Scientist: The surface this nanobody covers is a helix and its neighbouring loops and strands on UPF0102 protein A2243_00370, from unclassified Candidatus Omnitrophota. Numbering runs sequentially along each chain, with no antibody scheme.

The target is: MTFQRKKLGKEGEEAAVKFLVSNGYKIIKKNFRNYLGEIDIIAEDKDTICFVEVKTRSSDQYDSPFEAVSPKKQVKITRVAVSYLQSIDKMEAKARFDVIGIDYEKEGKERISIVKDAFEAQY

The starting binder is: QVQLQESGGGLVEAGGSLRLSCLGSGLTSSLFLVGWFRQAPGKEREFVASIGLYLPGTNYADSVKGRFTISRDNAKNTVYLQMSSLKPEDTAVYYCAGLDLSDNVVWGQGTQVTVSS

Structure prediction before any mutation:
Amino acid sequence: MTFQRKKLGKEGEEAAVKFLVSNGYKIIKKNFRNYLGEIDIIAEDKDTICFVEVKTRSSDQYDSPFEAVSPKKQVKITRVAVSYLQSIDKMEAKARFDVIGIDYEKEGKERISIVKDAFEAQY
Amino acid sequence: QVQLQESGGGLVEAGGSLRLSCLGSGLTSSLFLVGWFRQAPGKEREFVASIGLYLPGTNYADSVKGRFTISRDNAKNTVYLQMSSLKPEDTAVYYCAGLDLSDNVVWGQGTQVTVSS
């Protein structure tokens, strides 16, 4: 089954969570959303809160699975991340934005990779 | 109600330095972004610099890049603007402003910076 560009499905979420855990992350929340928008995964890497965006592609694409998150999406994700940090009263927390790319090959194999600190907060 | 108060303005010779402070009071934890703006006589208020309070992120107007540095001390509820290599064209009233997630803006009262040649 080939995923088109759409909202993160259960299979993609499970793959991203497994990848994060195998890389030493602790999962805090999945599919965090509010009136400002959504963040796919909130996790912790040692002492750092990580706001994780998951991007998936079908095998029909030859471009990098790590296309930059658009400036508009970065602003949206930033505001959602701030709302989370405010809700837990963590003004001094270390935080960053990570991007997981999931590339589904035509042969049904998946490739998963991560870019840590993929973008800075956008205001 | 959130309130912001600027300080640190004054008269300085060209090439000199000043540090402005923006002290918050009230429920300033609702703000997520603080910026400095300036207004010279007869001109529009213009953006100078901004800093995120919860997440790393600074931005600077081109006219001040490399000369001004914005920073924060959350324990003191204060945002600083370190101004160096000052020029007469930096003369203005400097305002700090805070932004919350509901897009409400809070302005300070302003502090005068005058740079003599």

Colleague: None of these binders has been made or assayed, so every structure and outcome is a computed prediction. Each mutant is compared with its parent, the best design so far.

Scientist: Take Y54N with D103W. In the binder's CDR2, Y54 lies against target V82, L85, Q86, K90 and M91, while D103 in CDR3 forms a salt bridge with target R79. Is it true that these changes would impair recognition?

Colleague: True, predicted recognition is severely impaired, and no reliable binding pose emerges. Asparagine offers much less packing surface than tyrosine, and tryptophan has no charge to pair with arginine. Either loss could be responsible.

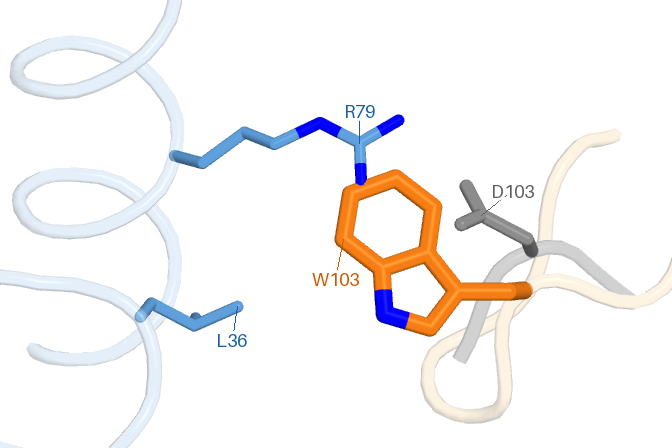
D103W is overlaid on the parent's pose near target L36 and R79, with the old side chain gray, the new one orange and target residues blue. Only one of the repeated predictions is pictured each time, with dashes for its possible hydrogen bonds; the text goes by what most predictions agree on, which may be fewer bonds.

Scientist: F32 in CDR1 rests on target V82 and Y123, and G57 in CDR2 grazes target A121 and Y123. Is the effect of F32D with G57M on affinity positive, negative or null?

Colleague: Strongly negative, as predicted, and the binder cannot be placed with confidence. Burying a charge against nonpolar side chains is probably costly, though methionine could also crowd CDR2.

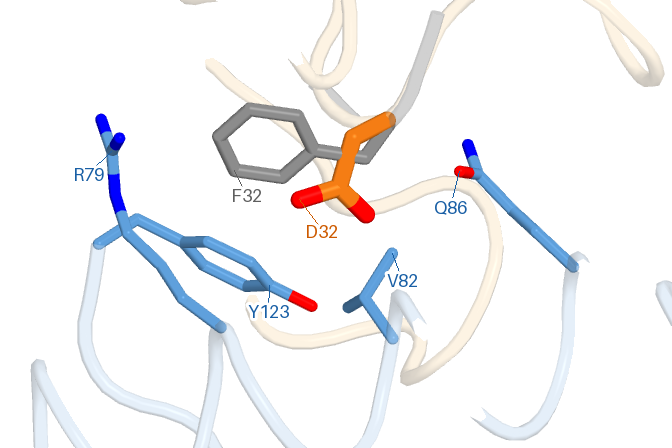
F32D is overlaid on the parent's pose beside target R79, V82, Q86 and Y123.

Scientist: L55 in CDR2 nestles among target V82, L85, F97 and A121, with a backbone hydrogen bond to Y123. L101 in CDR3 covers target L36, R79, V82 and S83. Would L55V with L101F help or hurt?

Colleague: It is expected to hurt badly, leaving no convincing pose. Both replacements are hydrophobic, so shape is the likely problem: valine may be too short, or phenylalanine too bulky.

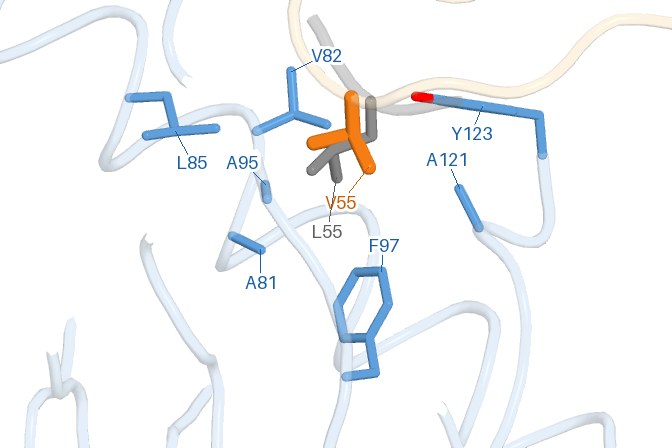
L55V is shown among target A81, V82, L85, A95, F97, A121 and Y123.

Scientist: In CDR2, G52 only brushes target Y123, as G57 does A121 and Y123. Tell me whether G52I with G57A raises, lowers or preserves binding.

Colleague: It lowers predicted binding. Both new side chains meet target A121, and binder I52 and S50 engage target Y123. Binder L101 gains a backbone hydrogen bond to target R79, but L55 loses its own to target Y123. The added bulk may shift the loop unfavorably despite the new contacts.

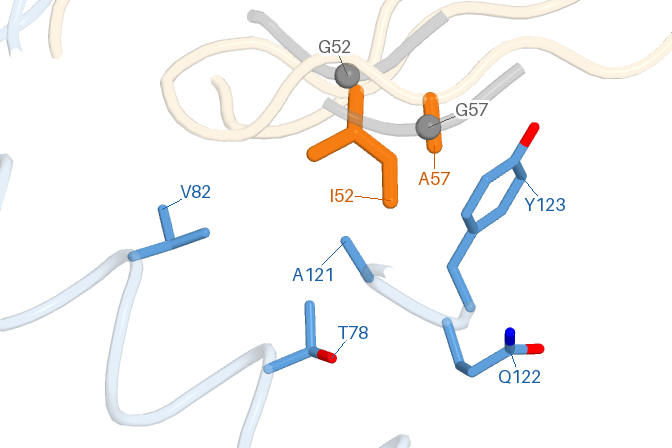
G52I and G57A appear with target T78, V82, A121, Q122 and Y123.

Scientist: L31 in CDR1 hardly reaches target Q86. Suppose I say L31F would impair recognition. True?

Colleague: True, modelled recognition suffers. Phenylalanine has the same marginal contact, so the interface does not explain the loss.

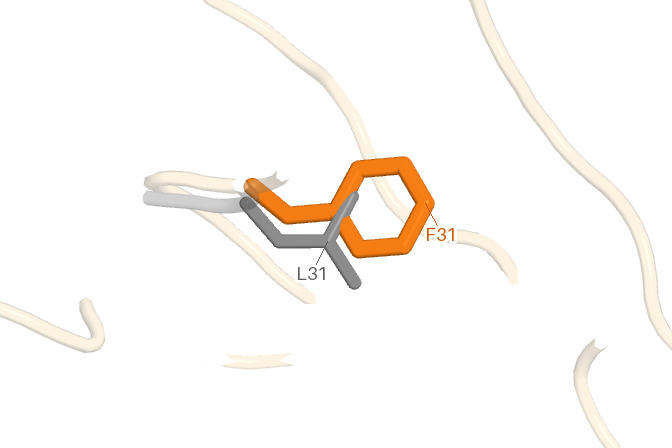
L31F is shown with no target residue near enough to draw.

Scientist: F32P replaces the binder's ring that sits on target V82 and Y123. Is the effect on affinity positive, negative or null?

Colleague: The computed effect is negative and large. Proline still meets target V82 but loses Y123. The missing aromatic contact probably matters, and proline may also distort CDR1.

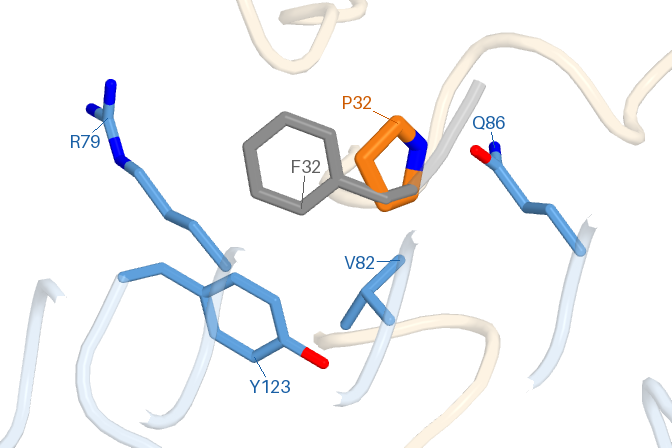
F32P is shown beside target R79, V82, Q86 and Y123.

Scientist: S29 in CDR1 makes a backbone hydrogen bond to target Q86, and P56 in CDR2 skims target A121 and Y123. Would S29R with P56R help or hurt the interaction?

Colleague: It is predicted to help, and this mutant becomes the parent. Binder R29 keeps the backbone bond and adds a salt bridge to target D89, while R56 only grazes target A121. The new charge pair is a plausible reason, though neither change is isolated.

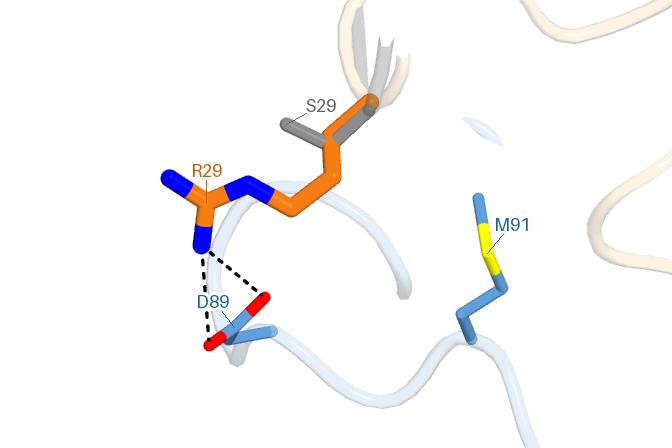
S29R is shown with target D89 and M91.

Scientist: Given that faint contact between binder R56 and target A121, does R56G raise, lower or preserve binding?

Colleague: It raises computed binding, so G56 is carried forward with R29. A backbone hydrogen bond to target Y123 now comes from G56 instead of L55, and binder R29 also leans on target M91. Glycine's flexibility may let CDR2 settle more comfortably.

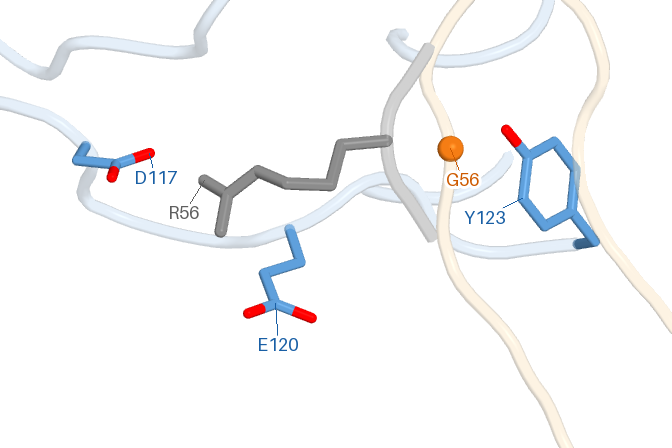
R56G is shown near target D117, E120 and Y123.

Scientist: S102 in CDR3 lightly touches target Y35. Would it be true to say S102D impairs recognition?

Colleague: Not true; predicted recognition stays about the same, and the parent is kept. Aspartate hydrogen-bonds to target Y35, but that may only repay the cost of taking a charged group partly out of water.

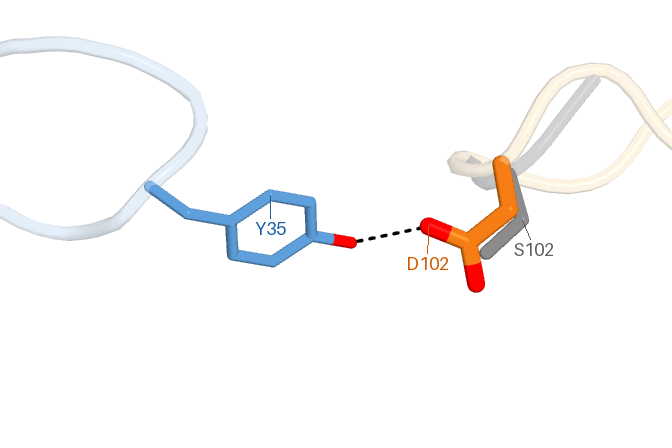
S102D is shown beside target Y35.

Scientist: Binder L55 now sits among target A81, V82, L85, F97 and A121. Is L55F positive, negative or null for affinity?

Colleague: Negative, by prediction. The ring keeps those partners and also reaches target F51 and A95, but binder Y54 loses target K90. Fitting a larger residue into this pocket may displace its neighbour.

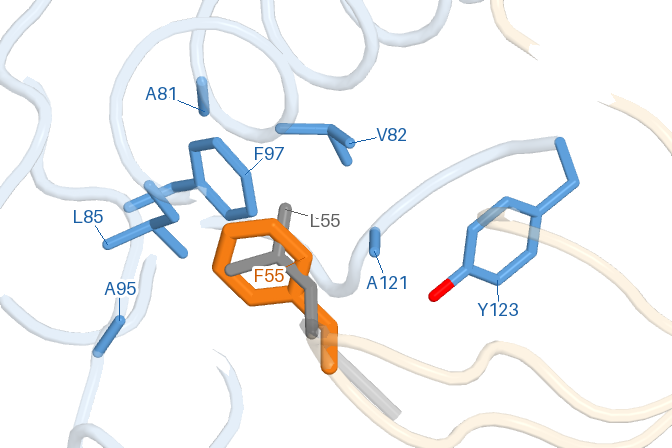
L55F is shown among target A81, V82, L85, A95, F97, A121 and Y123.

Scientist: Binder L31 still has only a glancing contact with target Q86. Would L31S help or hurt?

Colleague: It hurts the modelled interaction. Serine grazes the same residue, but binder R29 loses both its salt bridge to target D89 and its packing against M91. Since a larger and a smaller replacement both do worse, leucine may be supporting the shape of CDR1.

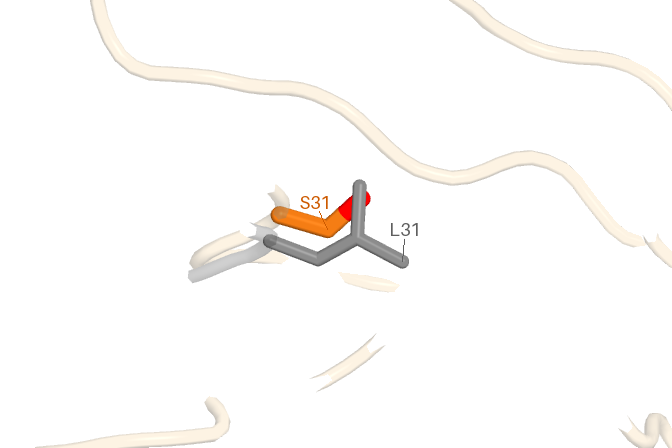
L31S is shown with no target residue within drawing range.

Scientist: L33 in CDR1 presses against target Y123, which binder G52 just brushes. Say whether L33V with G52Y raises, lowers or preserves binding.

Colleague: It lowers expected binding. Y52 takes up contact with target Y123 while V33 lets go. New backbone hydrogen bonds appear elsewhere, but binder F32, Y54 and L55 lose target V82, K90 and A81, respectively. Those bonds apparently cannot make up for the disturbed packing.

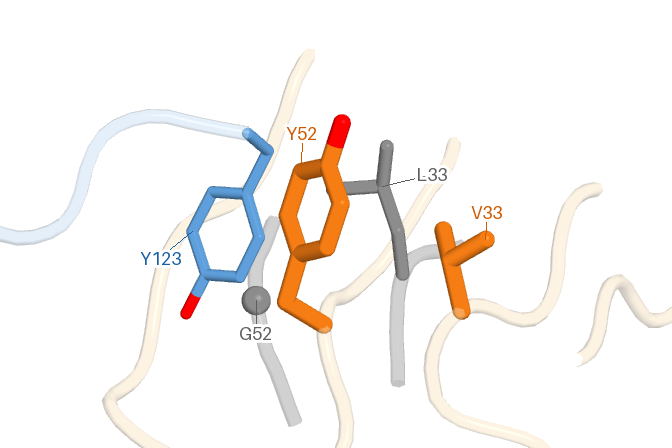
G52Y and L33V are shown with target Y123.

Scientist: L33P changes that same binder leucine on target Y123, and comes with L99W in CDR3, where leucine scarcely meets target R79. The pair would impair recognition: true?

Colleague: True, predicted recognition falls sharply. With no trustworthy pose, there are no new contacts to interpret. Proline might disrupt the backbone, or tryptophan might not fit.

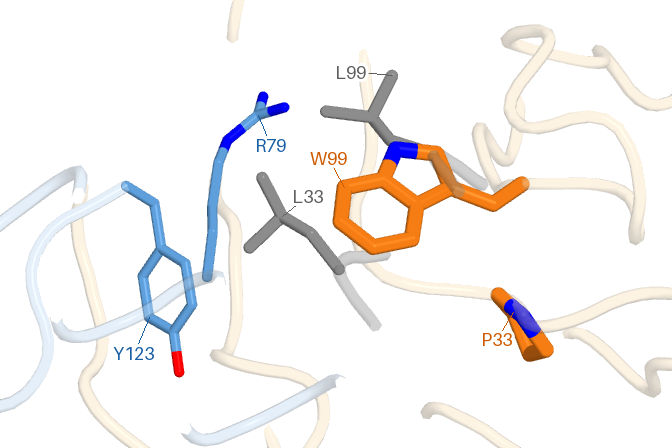
L99W and L33P are overlaid on the parent's pose near target R79 and Y123.

Scientist: Binder F32 lies on target V82 and Y123, and L53 in CDR2 is at the fringe of target M91. Is F32W with L53F positive, negative or null for affinity?

Colleague: Strongly negative in the predictions. W32 keeps its partners and adds target R79, F53 settles against target M91, and binder L55 loses target A81. That hardly explains so large a drop, though the bigger rings may strain the loops.

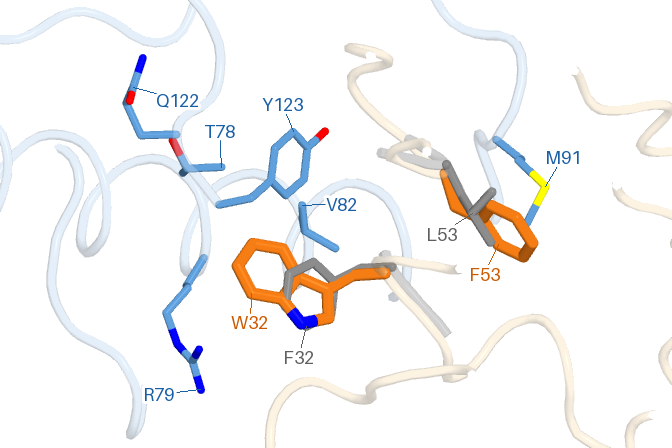
F32W and L53F appear with target T78, R79, V82, M91, Q122 and Y123.

Scientist: Binder Y54 spans target V82, L85, Q86, K90 and M91, while L55 fills the pocket by target F97. Would Y54A with L55I help or hurt?

Colleague: It is predicted to hurt greatly. A54 retains only target V82 and M91, although I55 adds target F51, A95 and a backbone hydrogen bond to Y123. Binder S30 and G56 lose their backbone bonds to the target, and framework N74 leaves target M91. Losing the broad tyrosine ring is a likely cause, but isoleucine's branching could contribute.

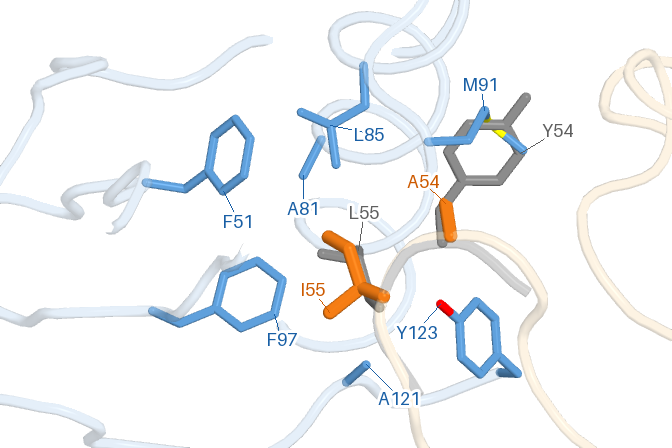
L55I and Y54A appear with target F51, A81, L85, M91, F97, A121 and Y123.

Scientist: T28 in CDR1 has no lasting target contact, and binder S102 still skims target Y35. Does T28Y with S102D raise, lower or preserve binding?

Colleague: It raises predicted binding, and both changes enter the parent. Y28 brushes target M91, and D102 hydrogen-bonds to target Y35. Binder F32 gains target R79, while L55 loses target A81. Since S102D alone makes little difference, the gain presumably comes from T28Y or the combination.

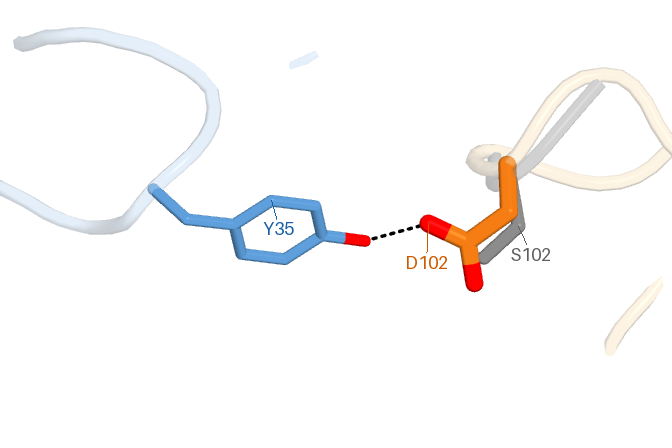
S102D is drawn next to target Y35.

Scientist: Consider L31N with L101V. Binder L31 grazes target Q86, and L101 covers target L36, R79, V82 and S83. Is it true that recognition would be impaired?

Colleague: True, and the computed loss is large. V101 gives up target S83, though it gains a backbone hydrogen bond to R79, and binder D102 now lies against target Y35. N31 still grazes target Q86, but binder R29 and S30 lose their backbone bonds to it, and R29 leaves target M91. A loosened CDR1 and reduced CDR3 packing may both contribute.

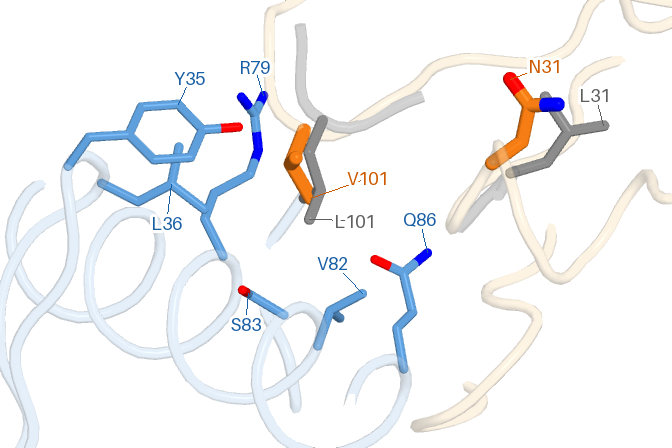
L101V and L31N appear with target Y35, L36, R79, V82, S83 and Q86.

Scientist: Which design comes out best overall?

Colleague: The one carrying T28Y, S29R, P56G and S102D. It is predicted to bind far better than the start, with a confidently modelled interface.

Its sequence is: QVQLQESGGGLVEAGGSLRLSCLGSGLYRSLFLVGWFRQAPGKEREFVASIGLYLGGTNYADSVKGRFTISRDNAKNTVYLQMSSLKPEDTAVYYCAGLDLDDNVVWGQGTQVTVSS

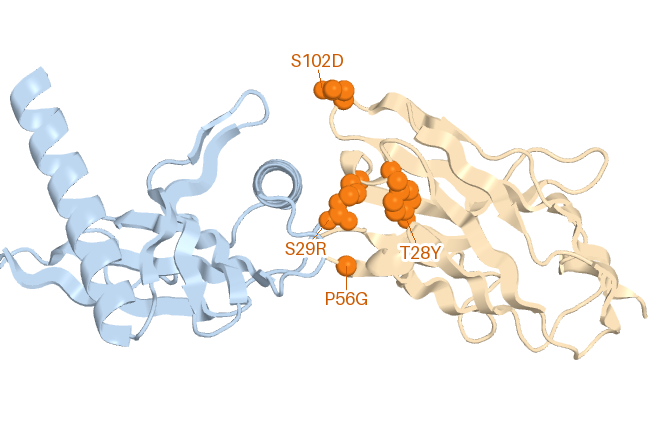
The whole final complex shows the target in pale blue and the binder in pale orange, with side chains that differ from the start as orange spheres.

Scientist: So what does this target want from a binder?

Colleague: The predictions favor a closely fitted hydrophobic core around target V82. On the binder, that means aromatic F32 and Y54, with leucine at 55 for the pocket and at 101 against the helix. Binder L33 covers target Y123, while L31 seems to support CDR1.

Around that core, they favor complementary polar groups: binder R29 facing target D89, D103 facing target R79, and D102, when accompanied by Y28, facing target Y35. Glycine suits binder position 56, and the backbone bonds to target Q86 and Y123 appear worth keeping.

They disfavor mutants that resize the core side chains, replace binder L31, put charge at 32 or proline at 32 or 33, or add bulk at 52 and 57, though much of that evidence comes from paired changes. Extra contacts often fail to improve predicted binding when they disturb the existing fit.